Researcher: The target is a thioredoxin from Carnobacteriaceae: MLNRGNYEEDIKEFIEITAEELEEKLASGEEAIVYIGKPVCPYCRKFVPKLDNVRKEQGLTIHYVNSQDTPTNPALQSIRAKMGVALVPSMVTVDGPGRFTNLNIDSSTSEEELIAVLRK

The starting design is a 92-residue minibinder: DELEEILEELEEEIREFVERRDVNDGNLIEILRIFFVVFGDEFLEFLGSRRAFNRLQEEVEERVRERGGRLNKEELLEILLDIVERVVRRRQ

Computed backbone of the complex, before any changes:
């Protein structure tokens, strides 16, 4: 069995959604804070404990799109291309119909920086 | 030897990527963005930084934009294969 315990523990309080569900949120304008990443990515494994700490401290709801299947999943390919998410980890926010912001974070983004970009 | 095997596998994947798509004047940049989404992790591994990856993506998008309207499927494939060879061989 592969040891994924740390990543799975770090994301357990995130709400996992599909690429199709993210597309639906974007179309409807349902507000959302979205993390896109995958368990095998070392940068993602470095990033998610920091994001989970921020989630707890700020009382945020974080949606998670698992990007692992992107090479064979056209919906993942399409939404990531639309939102400018070529690399993971990435974060985007939806704040109106068809309106999103790529937060341009990476694995070295500090918790303080995350709080700052998520307040705006 | 090992590098050539990696390059051969990537080139075949890229041929299949392009072959499956209907390339036209209106969708070149979209196809290119999907290309970087699909192959991004492998390219990042060879390039070593997100900054280098972003510069490569911007360069390639501009190159395709300059040829817009006049770029067919085979020419797009040639650009992508050239890019992958450049990226993989620089990691030596």

Where does it sit?

Modeller: Against the target's Q77–A81 helical stretch and the loop carrying A86 and L87. From the binder's second helix, I34 and V38 rest on Q77, V37 on R80, and L44 on Y43 and L87, while D41 pairs with target K38. From its third helix, R50 and F53 meet L87. All structures and binding effects here come from computation, not experiment.

Researcher: What does G40F/F53Y do?

Modeller: Predicted binding is sharply reduced, and no reliable pose emerges. Binder G40 grazes target A86 and L87, and F53 lies against both. A new ring and an added hydroxyl could each disturb that nonpolar patch, but this mutant can't separate them.

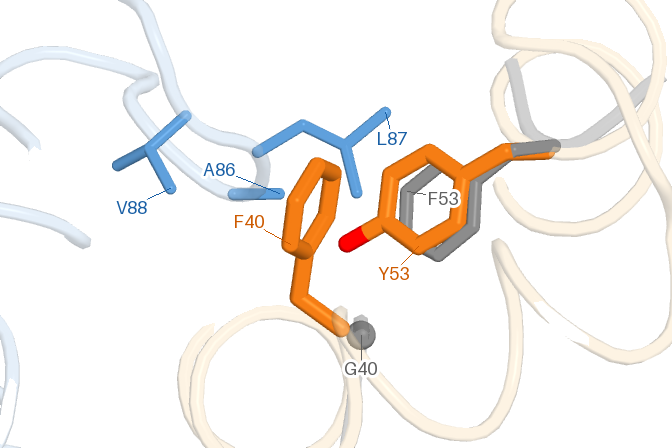
G40F/F53Y overlaid on the earlier pose by target A86, L87 and V88, with old side chains gray, new ones orange and target residues blue. Each close-up shows one of several predicted models, with close polar atoms joined by dashes; the text goes by what most predictions agree on, which may be fewer bonds.

Researcher: And R21I/F36L?

Modeller: It underperforms badly in silico, with no trustworthy pose. Isoleucine can't make the hydrogen bond from binder loop residue R21 to target Q77, and F36 only brushes target A86. Either edit, or the combination, could be responsible.

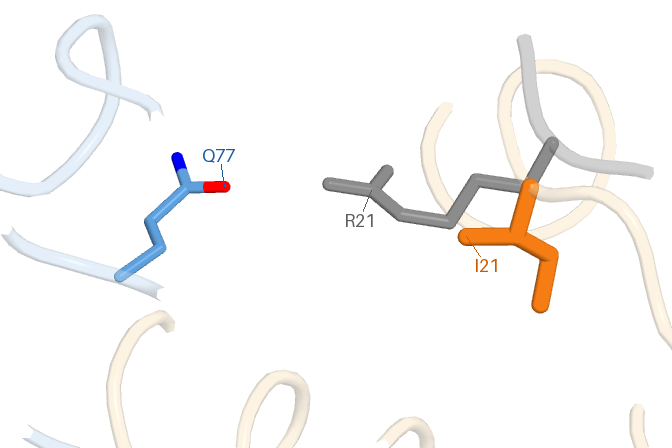
R21I beside target Q77.

Researcher: What about I34L alone?

Modeller: Predicted affinity decreases steeply. Binder I34 sits against target Q77, and with leucine the complex can't be placed confidently. The two are isomers, so I infer that shape matters here more than hydrophobicity.

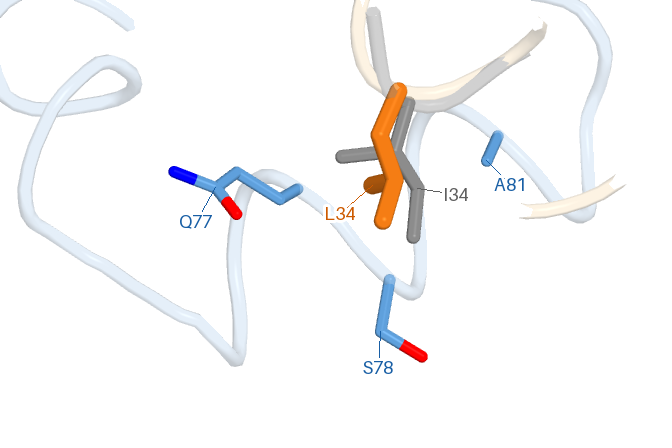
I34L with target Q77, S78 and A81.

Researcher: How does R33D/I34V/F36M/V37Q fare?

Modeller: It is predicted to diminish binding greatly, leaving no dependable pose. In the binder's second helix, it shortens I34 against target Q77, makes V37 polar against R80, and alters light contacts with A81 and A86. No single edit can be blamed.

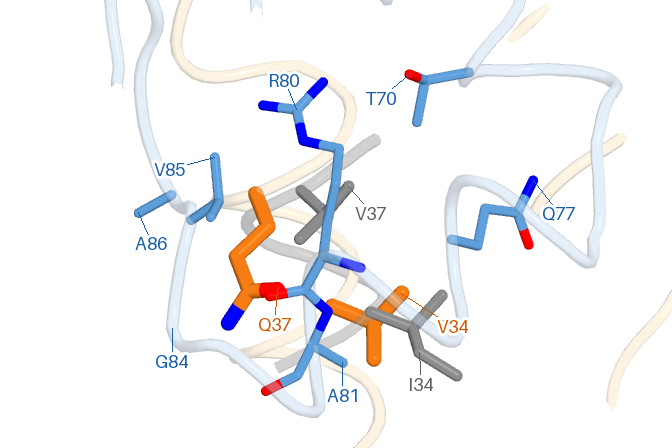
V37Q and I34V near target Q77, R80 and A81.

Researcher: And V38W?

Modeller: Predicted binding is heavily reduced. Binder V38 nestles against target P71 and Q77, whereas tryptophan yields no convincing pose. Its double ring is probably too large for that space.

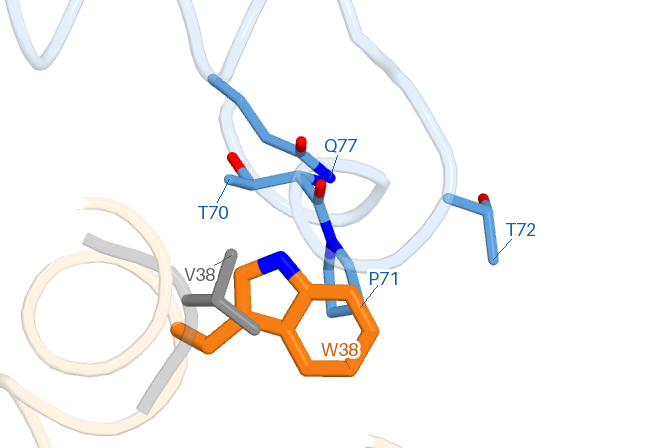
V38W with target T70, P71 and Q77.

Researcher: What does G40F do by itself?

Modeller: It also underperforms by a wide margin in silico, without a settled pose. So this edit suffices for a loss like that of G40F/F53Y. Having no side chain, binder G40 probably lets its helix lie close to target A86 and L87.

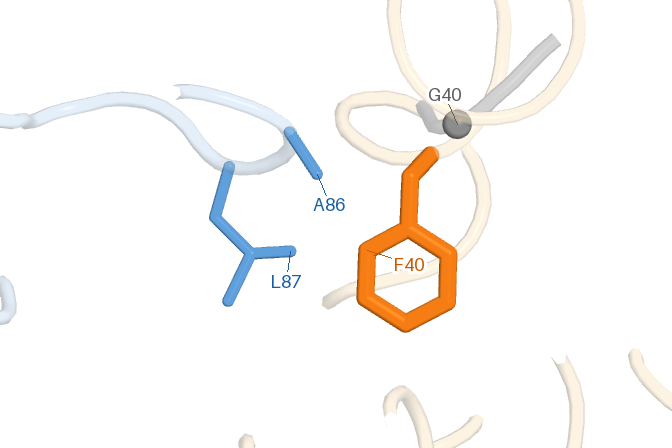
G40F next to target A86 and L87.

Researcher: What about I34P/F36D?

Modeller: Predicted affinity decreases drastically, and the pose becomes uncertain. Proline replaces a contact with target Q77 and may kink the binder's second helix, while aspartate puts a charge where a ring skims target A86. Either could be damaging.

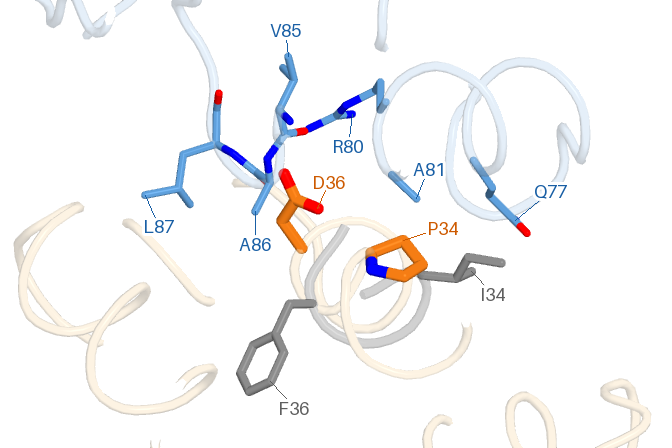
F36D and I34P overlaid on the earlier pose near target Q77, A81 and A86.

Researcher: And I34Q/F36I/L44M/R50Y?

Modeller: Predicted binding is severely reduced, with no credible pose. Binder R50 lies along target L87 and D106 and hydrogen-bonds to S90, and tyrosine lacks its charge and flexibility. But the binder's contacts at 34, 36 and 44 change too, so the cause is unresolved.

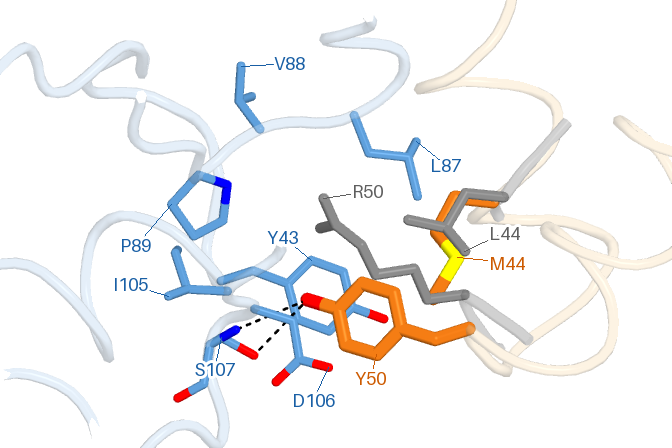
R50Y and L44M with target Y43, L87 and D106.

Researcher: How about V38I/D41E/R50I/F53M?

Modeller: It underperforms in silico, though less dramatically, and it keeps a pose. Binder I38 holds target Q77 but loses P71, and E41 retains the salt bridge to target K38. I50 keeps only D106, giving up L87 and the S90 hydrogen bond, while M53 loses A86 and scarcely reaches L87. That thinner coverage plausibly explains the decline.

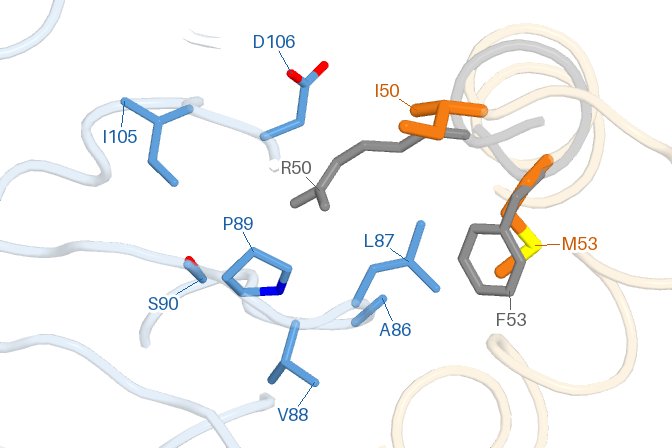
R50I and F53M with target A86, L87, S90 and D106.

Researcher: What does E30F do?

Modeller: Predicted binding is improved. Binder E30, in the second helix, has no lasting target contact, whereas phenylalanine settles onto target S78 and A81. Their small side chains leave a surface that a flat ring can cover, which likely extends the interface. This mutant replaces the starting design as the incumbent.

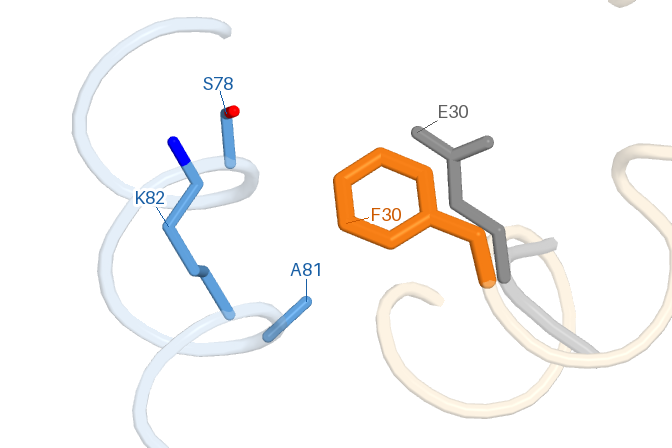
E30F with target S78, A81 and K82.

Researcher: From there, what about F30V/V37I/G40Y/R50W?

Modeller: Predicted affinity decreases sharply against the incumbent, and no firm pose remains. The binder loses its new ring, gains bulk against target R80, and gives up R50's hydrogen bonds to target S90 and, in this design, the P89 backbone. G40Y is also suspect, given G40F, but nothing is isolated.

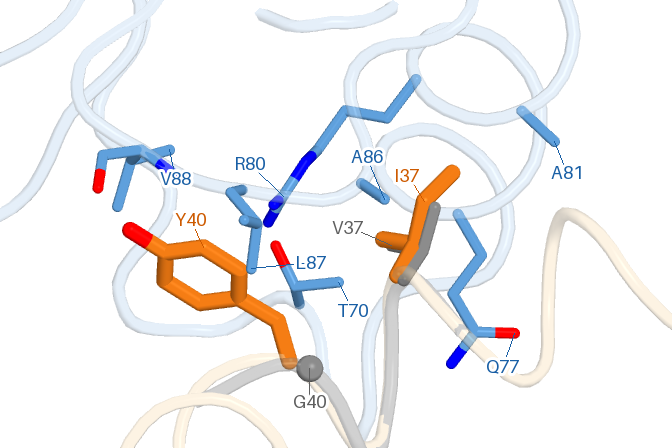
V37I and G40Y overlaid on the earlier pose by target R80, A86 and L87.

Researcher: And V37W/G40E/D41M/F53L?

Modeller: It is predicted to diminish binding greatly, again without a reliable pose. Tryptophan may crowd target R80, and glutamate fills the binder's glycine position. Methionine can't form the salt bridge to target K38, and leucine offers target A86 and L87 less surface than F53 does.

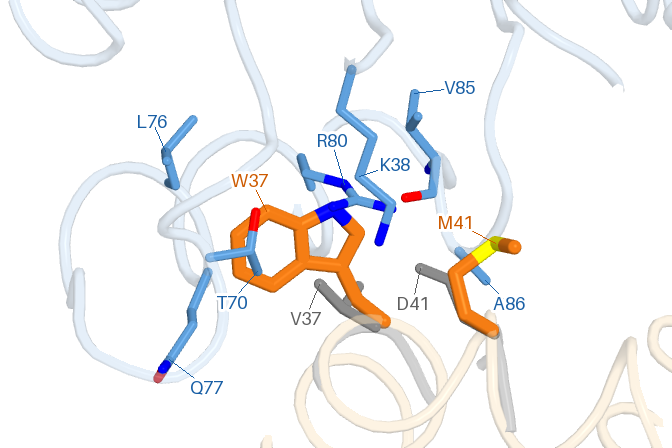
V37W and D41M overlaid on the earlier pose with target K38, Q77 and R80.

Researcher: What about R21Y/F36K/G40K/D41S?

Modeller: It falls far short of the incumbent in silico, and its placement is uncertain. The binder's partners for target Q77 and K38 are replaced, and two lysines arrive near target A86. Adding positive charge while removing an acid may suit this surface poorly, though their shares are unknown.

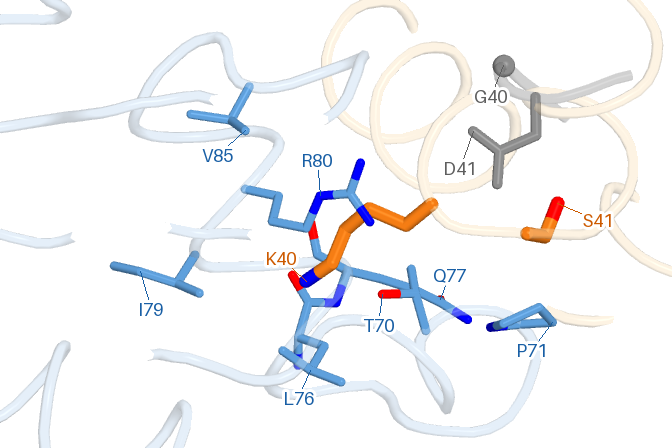
D41S and G40K overlaid on the earlier pose near target T70, Q77 and R80.

Researcher: And R21M?

Modeller: Predicted binding is essentially unchanged. Binder R21's hydrogen bond to target Q77 disappears, and methionine finds no steady contact. The bond apparently contributes little, perhaps because water competes for it. The incumbent keeps R21.

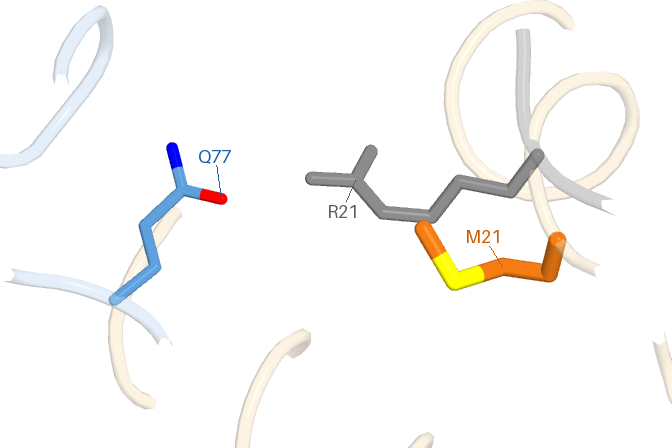
R21M beside target Q77.

Researcher: What does F30V do alone?

Modeller: Predicted affinity decreases. Valine loses the contacts of binder F30 with target S78 and A81, and R50's hydrogen bond to target S90 also goes. Neither glutamate nor valine holds this patch, suggesting that it takes a large hydrophobic side chain. F30 stays.

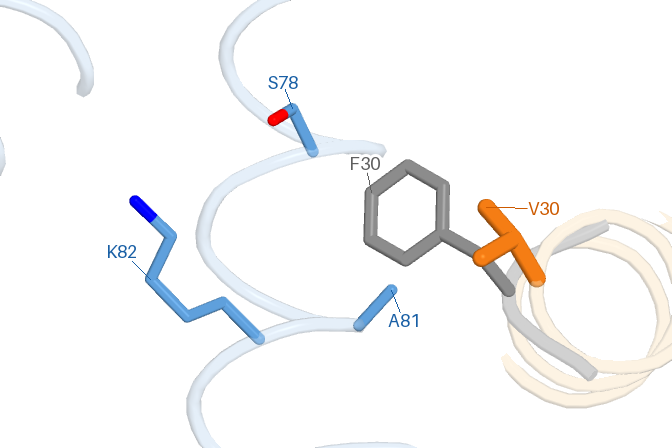
F30V with target S78, A81 and K82.

Researcher: How does D41E/L44Q fare?

Modeller: It outperforms the incumbent in silico. Binder E41 keeps the salt bridge to target K38, Q44 rests on target L87 as leucine does, and V37 gains contact with target A81. The longer acid might pair more comfortably, or the amide might suit a partly exposed spot, but neither is tested alone. Both edits carry forward.

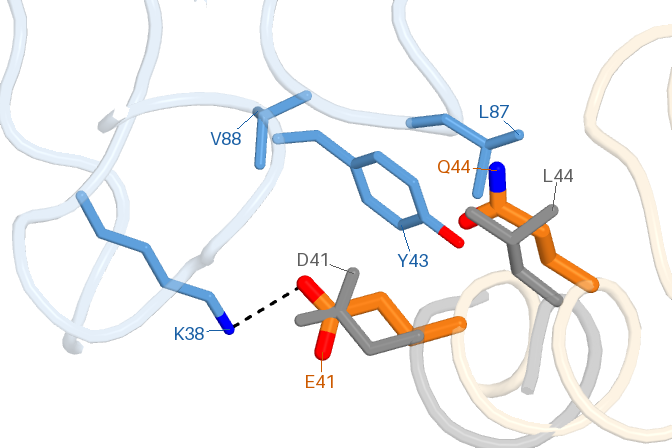
D41E and L44Q with target K38, Y43 and L87.

Researcher: And D25P/V38L/E58R/V84L?

Modeller: It is predicted to boost binding. Binder L38 lies against target Q77, as valine does. Binder positions 25, 58 and 84, in a loop and the third and fourth helices, have no steady target contact before or after, and V37 loses target A81. The contacts don't explain the gain. All four edits join the incumbent.

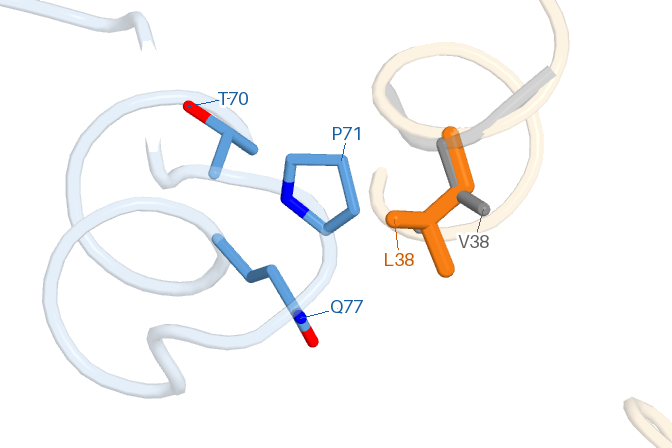
V38L with target T70, P71 and Q77.

Researcher: What about F36L?

Modeller: Predicted binding is about the same. Either side chain only skims target A86, though binder R33 gains a hydrogen bond to the backbone of target A81. The ring seems dispensable here, but the incumbent retains it. With R21M also neutral, the loss from R21I/F36L stays unexplained, since isoleucine and the earlier background may both matter.

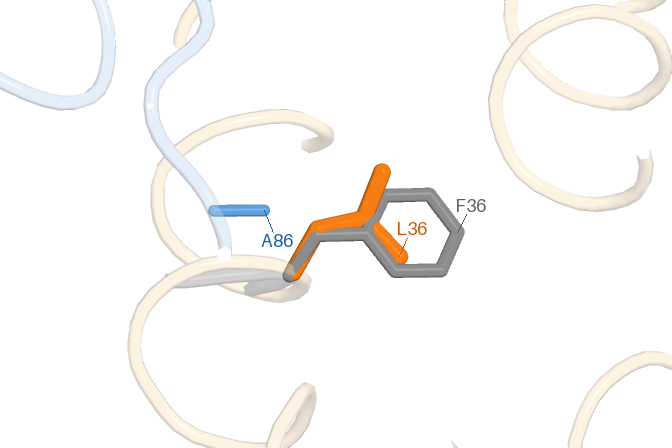
F36L beside target A86.

Researcher: And R21L/E41K/R50K/F53A?

Modeller: Predicted binding is greatly reduced, and no pose is convincing. Binder R21 hardly reaches target Q77 by now, but E41K sets a positive charge against target K38, and F53A strips the ring from target A86 and L87. Lysine at 50 is unlikely to match arginine's hydrogen bonds to target S90 and the backbones of P89 and I105. Any of these could contribute.

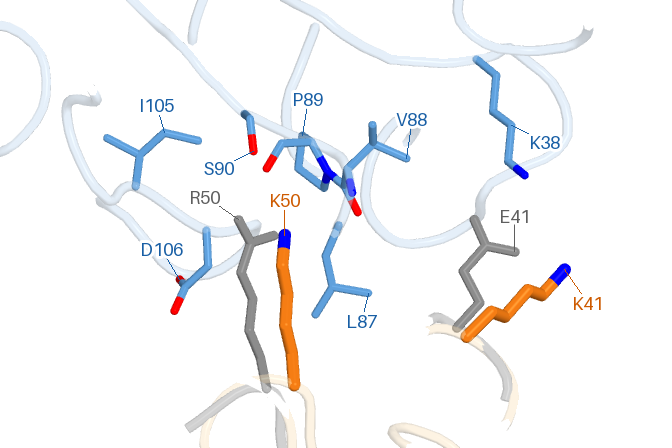
R50K and E41K overlaid on the earlier pose with target K38, P89, S90 and I105.

Researcher: Which design is best overall?

Modeller: The one carrying D25P/E30F/V38L/D41E/L44Q/E58R/V84L. It far outperforms the start in silico, with a confidently modelled interface.

Its sequence is: DELEEILEELEEEIREFVERRDVNPGNLIFILRIFFVLFGEEFQEFLGSRRAFNRLQREVEERVRERGGRLNKEELLEILLDILERVVRRRQ

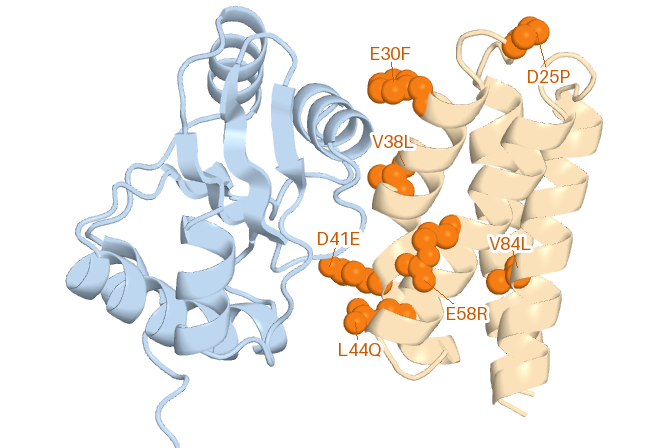
The final complex, with the target pale blue, the binder pale orange and side chains that differ from the start as orange spheres.

Researcher: What does this target want from a binder?

Modeller: The predictions favor a large aromatic at binder position 30, covering target S78 and A81, with R33 also on A81. They favor compact aliphatics at 37 and 38, against target R80 and Q77, and keeping isoleucine at 34 and glycine at 40. The best design also has an acid at 41 for target K38, glutamine at 44 on L87, phenylalanine at 53 on A86 and L87, and arginine at 50 for the S90 and backbone hydrogen bonds. Support for those four, and for 37, comes only from combined edits. Binder positions 21 and 36 each tolerate the one substitution tested alone.

The clearest things the predictions disfavor are a bulky ring at binder position 38 or 40, leucine at 34 and valine at 30. Less certainly, they argue against losing the acid at 41, the arginine at 50 or the ring at 53.